# Mutating a minibinder against bacterial acylphosphatase

The target is a bacterial acylphosphatase.

Target sequence: MVIRRRVVISGLVQGVAFRWYTRSKARELGLLGWVRNLANGRVEATFEGEEQNVYKMIEWCRRGPSHSRVEDLKIYEESPTGEFSDFEIRHTGGTLW

Starting binder: GLAELLRRLKTPEDRFQLARVLLETFRRRQADQLTPEDRREVDRRIAFYSRLASNDPQLEQQLRQAAEAELARRRFRGVQDINNFVNDLV

Computed backbone of the complex, before any changes:
Amino acid sequence: MVIRRRVVISGLVQGVAFRWYTRSKARELGLLGWVRNLANGRVEATFEGEEQNVYKMIEWCRRGPSHSRVEDLKIYEESPTGEFSDFEIRHTGGTLW
Amino acid sequence: GLAELLRRLKTPEDRFQLARVLLETFRRRQADQLTPEDRREVDRRIAFYSRLASNDPQLEQQLRQAAEAELARRRFRGVQDINNFVNDLV
């Protein structure tokens, strides 16, 4: 069954390649969606795909990469849309690279 | 420039190396503006990225040139400003 979840992750999660490790793991699990930094220091992601793999992804996010510290993780249920073709890192600053 | 180099940095370890180089360049160029507390924070972050960086010697020179050019063009307002810039890159 395909599901979609949006997560907001708090802690020492920016400046530690969290987004890059998230993309790598999401692609390994065959998940689609995106991950981004938020201006408030948190990380936000959307995962869409096979239900069991979405749950595995969220459990990975609770631990995070070894040099991060995840202090809180909020999960929001969303309806799958089929809109994604890959898992991408999004930038919050728009046109800056 | 830095934007062009970022497209070629494909691993977290390469980006950690850039982060270290940016912070070292900031520390050197804006040293007179750092309180002792700011200097300790910058040194702590440099140590953090040094442990994680790829330490590729060929990449090092390119990163130093890009970091020098970037900080010659713009001035960071303080430690929070450079930290936000680095956090967005990594």

Every structure and binding outcome here comes from computation, and nothing has been measured.

## Leucine 52 to proline

The computed result for this mutation is essentially unaltered binding. In the binder's third helix, Pro52 rests against target His67 just as leucine does. Proline often strains a helix, but here the contact survives. The starting design remains the baseline.

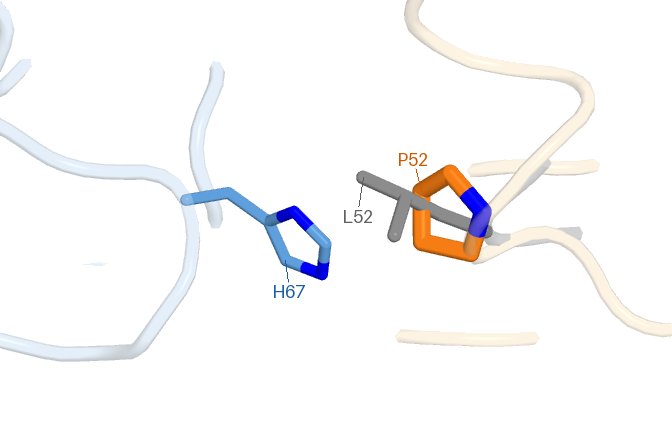
Binder leucine 52 to proline beside target His67, with the old side chain gray, the new one orange and target residues blue. Dashes in these pictures mark polar contacts in a single prediction; the text goes by what most predictions agree on, which may be fewer bonds.

## Leucine 6 to histidine

This candidate is a keeper, predicted to bind better. Leu6, in the binder's first helix, has no consistent contact with the target, whereas His6 reaches target Trp97. Histidine's flat ring plausibly suits the broad face of tryptophan. His6 joins the baseline.

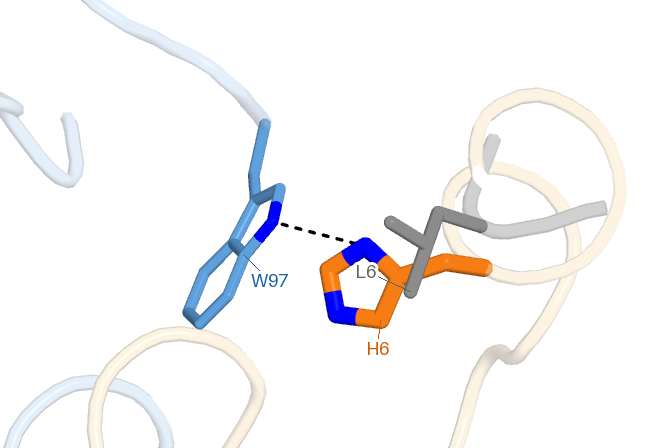
Leucine 6 to histidine, with target Trp97.

## Arginine 15 to histidine, leucine 52 to phenylalanine, leucine 89 to alanine, valine 90 to isoleucine

With these mutations, the baseline is outperformed in predicted binding, so all four carry forward.

In the binder's fifth helix, Leu89 only grazes target Arg19 and Trp97, while the smaller Ala89 settles against that tryptophan. Binder Leu2 and Ala3 now meet target Leu96, and binder Leu18 meets target Trp97. Phe52 keeps the contact with target His67. Ile90, at the binder's tip, still lies against target Gly15 and shares a backbone hydrogen bond with target Ala17.

There are costs: His15 mostly lets go of target Trp20, and some packing on target residues 15 to 17 disappears. A closer fit around the target's tail may outweigh these, though no single mutation can take the credit.

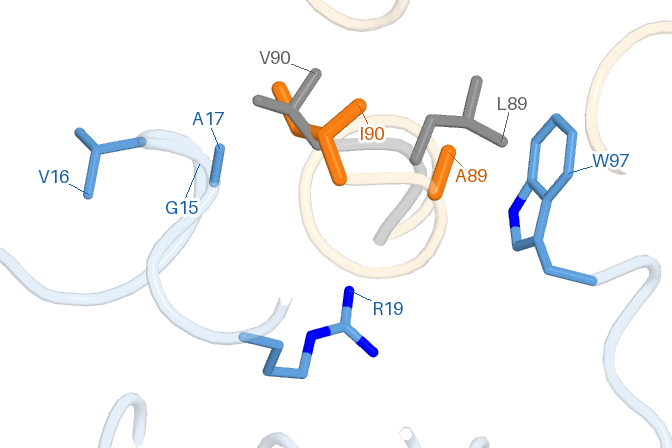
Valine 90 to isoleucine and leucine 89 to alanine, with target Gly15, Ala17, Arg19 and Trp97.

## Alanine 3 to tryptophan, histidine 6 to isoleucine, tyrosine 49 to glutamine, isoleucine 90 to tyrosine

What this set does, basically, is slash predicted binding. The original residues touch target Leu96, Trp97 and Gly15, with binder Tyr49 hydrogen-bonding to that glycine's backbone. The candidate has no reliable modelled placement, so the cause stays unclear.

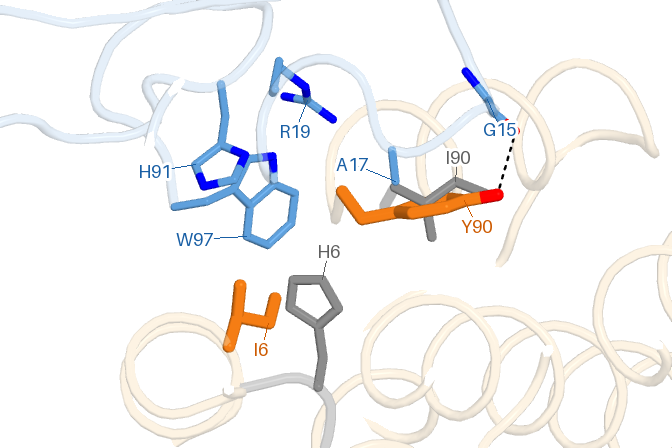
Isoleucine 90 to tyrosine and histidine 6 to isoleucine, with target Gly15, Ala17 and Trp97.

## Phenylalanine 52 to tyrosine

The tyrosine candidate is expected to bind about as well as the baseline. Either ring lies against target His67, and the added hydroxyl brings no apparent benefit. Phe52 stays.

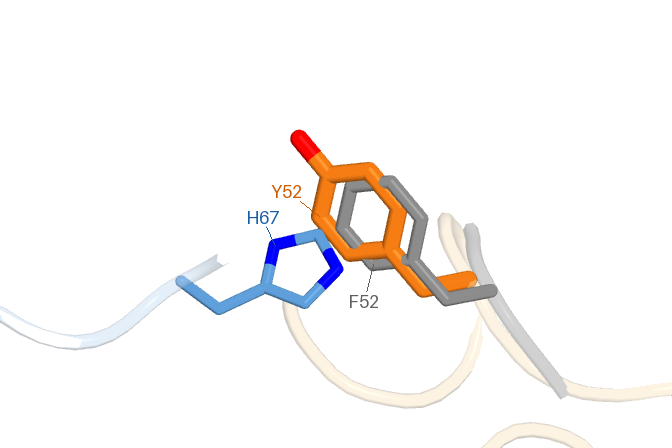
Phenylalanine 52 to tyrosine, with target His67.

## Isoleucine 90 to leucine

Here the computation gives weaker binding. Leu90 still touches target Gly15 but loses the backbone hydrogen bond to target Ala17, and binder Phe16 parts from target His67. Isoleucine and valine both branch next to the backbone, which may help hold it in position for that bond.

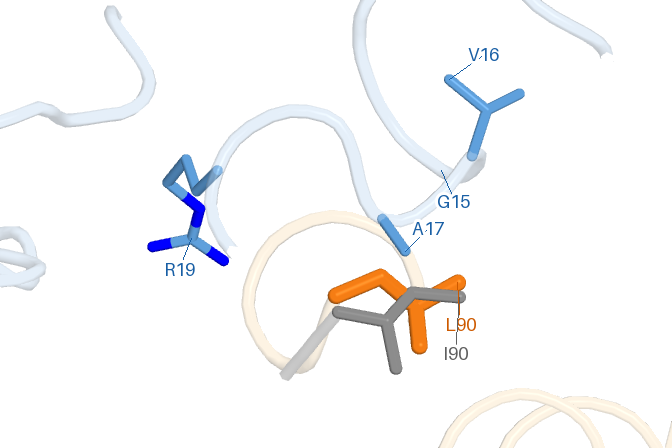
Isoleucine 90 to leucine, with target Gly15, Val16 and Ala17.

## Glutamate 70 to serine, phenylalanine 85 to leucine, aspartate 88 to serine, alanine 89 to phenylalanine

This candidate is one to drop, with far worse predicted binding. Binder Asp88 hydrogen-bonds to target Arg19, His91 and Thr95, while Ser88 merely brushes the arginine. Ser70 loses target Leu96, Phe89 loses target Trp97, and Leu85 gives up both. The binder's first helix also loses contacts there, so the grip on the tail seems to unravel broadly.

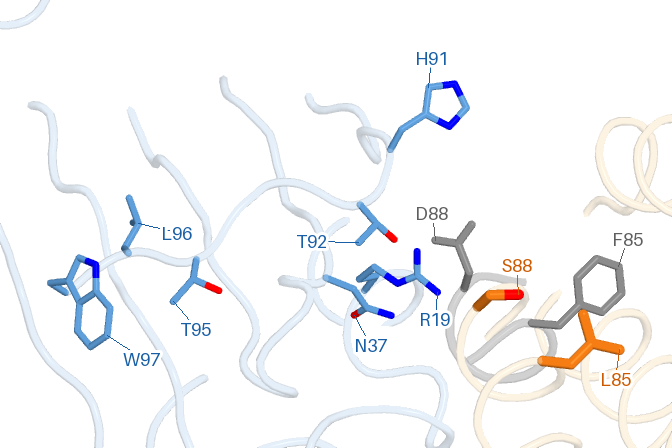
Aspartate 88 to serine and phenylalanine 85 to leucine, with target Arg19, His91, Thr95, Leu96 and Trp97.

## Leucine 18 to alanine, tyrosine 49 to lysine, phenylalanine 85 to aspartate, isoleucine 90 to phenylalanine

Against this combination, the baseline is by far the better predicted binder. Binder Leu18 and Phe85 normally supply greasy surface for target Trp97, while Tyr49 and Ile90 hold target Gly15. Disturbing both patches could be too much, but no trustworthy pose emerges to show it.

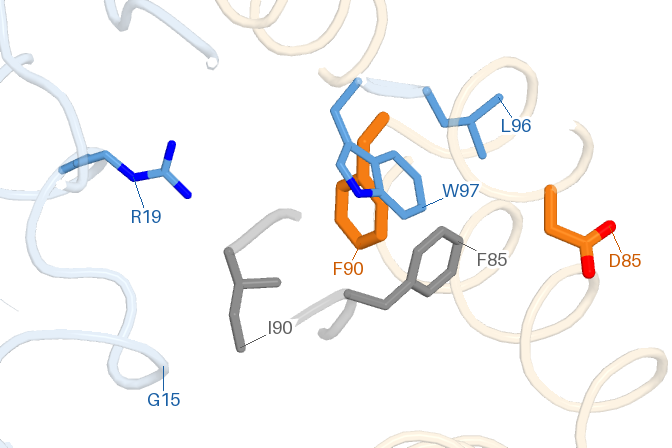
Phenylalanine 85 to aspartate and isoleucine 90 to phenylalanine, overlaid on the baseline's pose, with target Gly15, Leu96 and Trp97.

## Alanine 89 to arginine

This mutation sharply reduces predicted binding. Arg89 still touches target Trp97, yet binder Leu2, Ala3 and Glu70 all lose target Leu96. A long, charged side chain may keep the tail from nestling in as it does beside alanine.

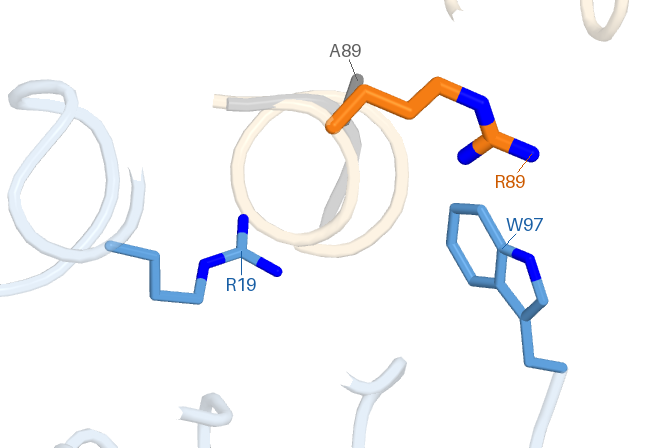
Alanine 89 to arginine, with target Arg19 and Trp97.

## Leucine 2 to methionine, leucine 18 to phenylalanine, glutamate 70 to methionine, phenylalanine 85 to tyrosine

This candidate is expected to bind less tightly than the baseline. Binder Met2, Phe18 and Tyr85 keep touching target Trp97, but positions 2, 3, 70 and 85 all lose target Leu96. The backbone hydrogen bonds from binder residue 85 to target Trp97 and binder Lys10 to target Trp20 also go. Renewed packing on target residues 15 to 17 apparently cannot compensate.

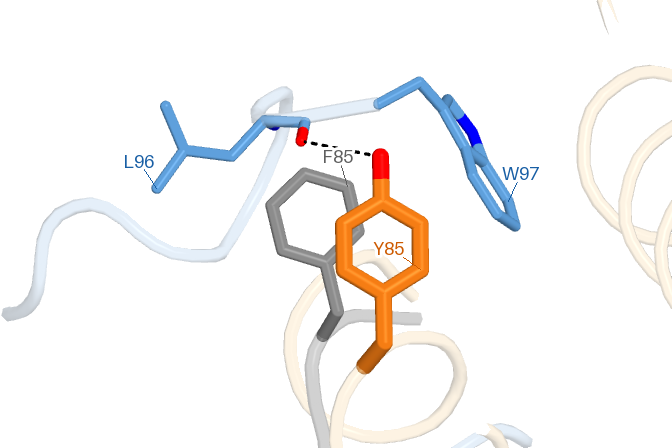
Phenylalanine 85 to tyrosine, with target Leu96 and Trp97.

## Alanine 3 to isoleucine, lysine 10 to phenylalanine, proline 12 to lysine, alanine 89 to glutamate

The computed outcome is much weaker binding. In the baseline, binder Lys10 and Pro12 engage target Trp20, while the two alanines sit against the target's tail. The candidate cannot be placed with confidence, leaving no new contacts to explain the drop.

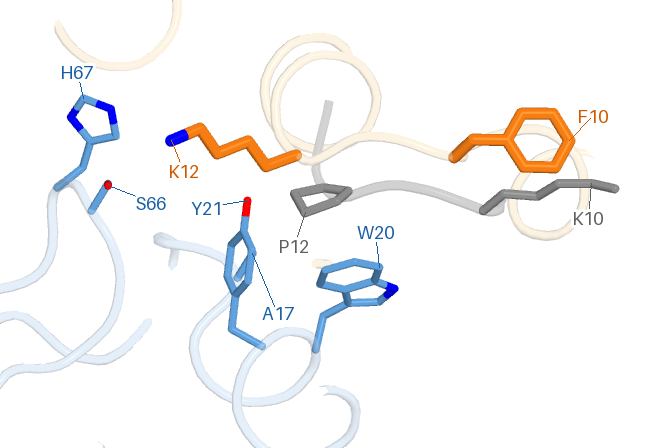
Proline 12 to lysine and lysine 10 to phenylalanine, with target Ala17, Trp20 and Tyr21.

## Threonine 11 to serine, asparagine 87 to valine, alanine 89 to glutamine, isoleucine 90 to threonine

This candidate is set aside, predicted to bind far worse. Binder Ser11 and Thr90 preserve their predecessors' contacts. Val87 gains target Gly15 but loses the backbone hydrogen bond to target Asn37. Gln89 touches target Trp97, yet binder Leu2 and Ala3 leave target Leu96, echoing the arginine result without isolating a cause.

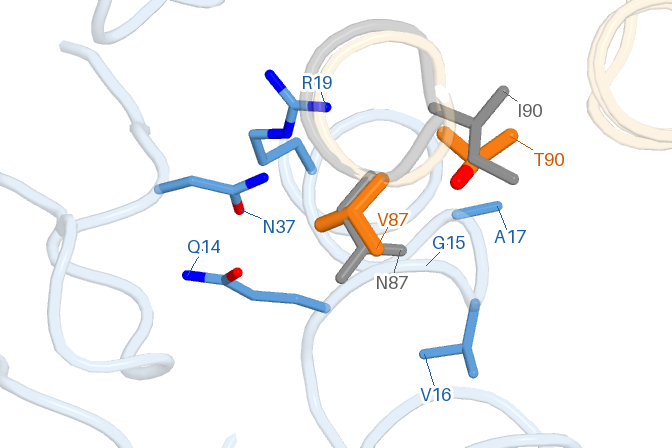
Asparagine 87 to valine and isoleucine 90 to threonine, with target Gln14, Gly15, Ala17 and Asn37.

## Histidine 6 to glutamine, proline 12 to isoleucine, phenylalanine 48 to methionine, isoleucine 90 to valine

If these mutations go ahead, predicted binding falls far below the baseline. Binder Ile12 and Val90 retain the existing contacts, but Gln6 loses target Trp97 and Met48 loses target His67. Both swap a ring for a flexible chain, which may matter. Binder Leu2 and Ala3 also leave the tail.

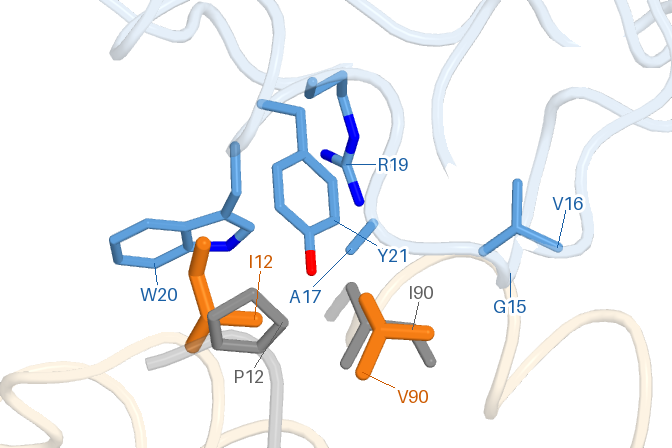
Isoleucine 90 to valine and proline 12 to isoleucine, with target Gly15, Ala17, Trp20 and Tyr21.

## Proline 12 to valine

The predicted effect is to reduce binding. Early in the binder's second helix, Val12 keeps target Trp20 and Tyr21 and even adds target Ala17. However, binder Lys10 loses its backbone hydrogen bond to target Trp20. Proline's rigidity may shape the preceding loop in a way that extra packing cannot replace.

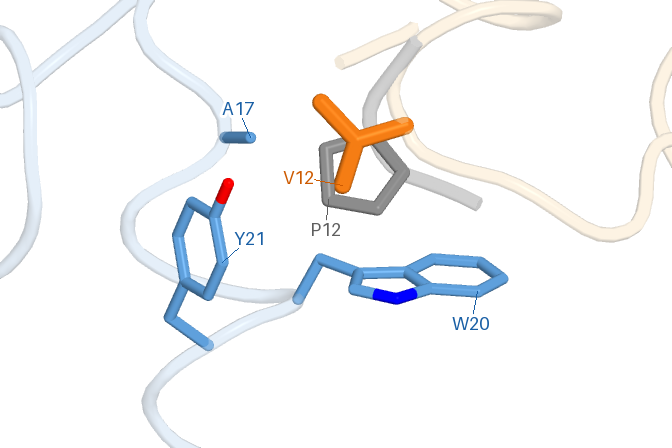
Proline 12 to valine, with target Ala17, Trp20 and Tyr21.

## Alanine 89 to lysine

The lysine candidate should, by prediction, bind much less tightly than the baseline. Lys89 loses target Trp97 and only skims target Arg19, while binder Leu2 and Ala3 release the tail. As with arginine, either bulk or positive charge near the target's arginine could be responsible.

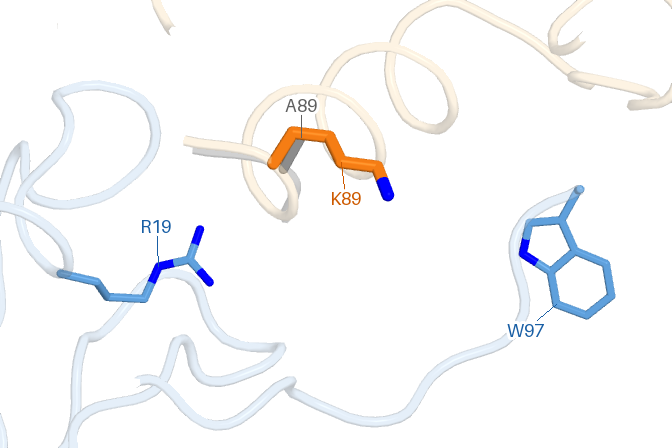
Alanine 89 to lysine, with target Arg19 and Trp97.

## Phenylalanine 48 to lysine

Computed binding is far weaker with this mutation. In the binder's third helix, Phe48 presses against target His67, whereas Lys48, like methionine, abandons it and hardly reaches target Gly15. Binder Lys10 also loses its bond to target Trp20. The ring probably helps seat this side of the binder.

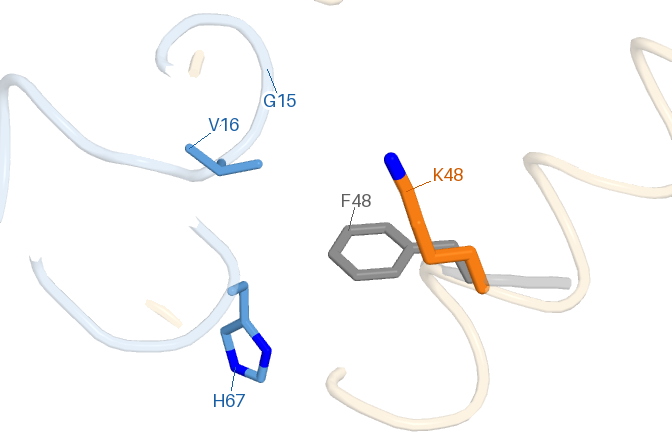
Phenylalanine 48 to lysine, with target Gly15, Val16 and His67.

## Leucine 22 to proline, phenylalanine 52 to lysine, phenylalanine 85 to methionine, aspartate 88 to tyrosine

This candidate is dropped, with much poorer predicted binding. Binder Pro22 loses target Trp97 and may distort the second helix, while Lys52 leaves target His67. Met85 keeps only its packing on target Trp97. Tyr88 retains the backbone bond to target Arg19 but loses those to target His91 and Thr95. Any of these could contribute.

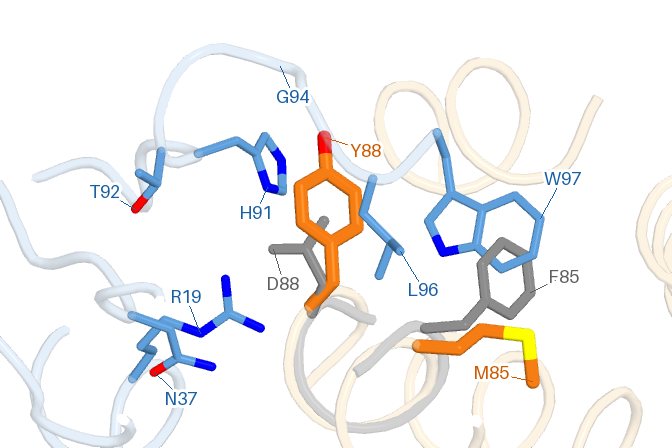
Aspartate 88 to tyrosine and phenylalanine 85 to methionine, with target Arg19, His91, Leu96 and Trp97.

## Arginine 45 to asparagine

With asparagine here, the baseline remains the better predicted binder. Arg45, in the binder's third helix, makes only glancing contact with target Gly15, and Asn45 makes no lasting one. So small a change does not explain the decline.

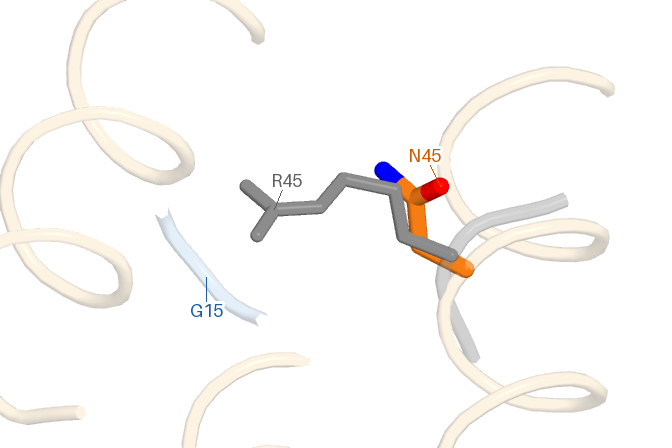
Arginine 45 to asparagine, with target Gly15.

## The resulting design

The best design carries His6, His15, Phe52, Ala89 and Ile90. It has a confidently modelled interface and is predicted to bind far better than the start.

Final binder: GLAELHRRLKTPEDHFQLARVLLETFRRRQADQLTPEDRREVDRRIAFYSRFASNDPQLEQQLRQAAEAELARRRFRGVQDINNFVNDAI

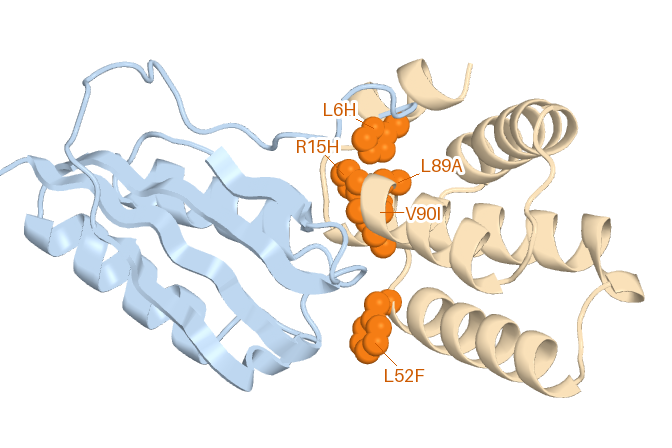
The final complex, with the target pale blue, the binder pale orange and the mutated side chains as orange spheres.

## What this target wants

The predictions favor a snug, largely hydrophobic cradle for target Leu96 and Trp97. Binder Leu2, Ala3, Leu18, Leu22, Glu70 and Phe85 line it, along with the ring of His6 and the small Ala89. Lysine and arginine are best avoided at binder position 89.

Around target residues 14 to 21, the predictions favor preserving backbone hydrogen bonds. That suggests a side chain branched next to the backbone at binder position 90, with isoleucine preferred over leucine, and a rigid proline at 12. Binder Tyr49, Asn87 and Asp88 supply further hydrogen bonds, though none is tested alone.

At target His67, the modelled preference is for phenylalanine over lysine at binder position 48, while 52 accepts either phenylalanine or tyrosine. Binder Arg45 is worth keeping despite its faint contact. Above all, the predictions discourage mutations that preserve a local contact while loosening the hold on the target's tail.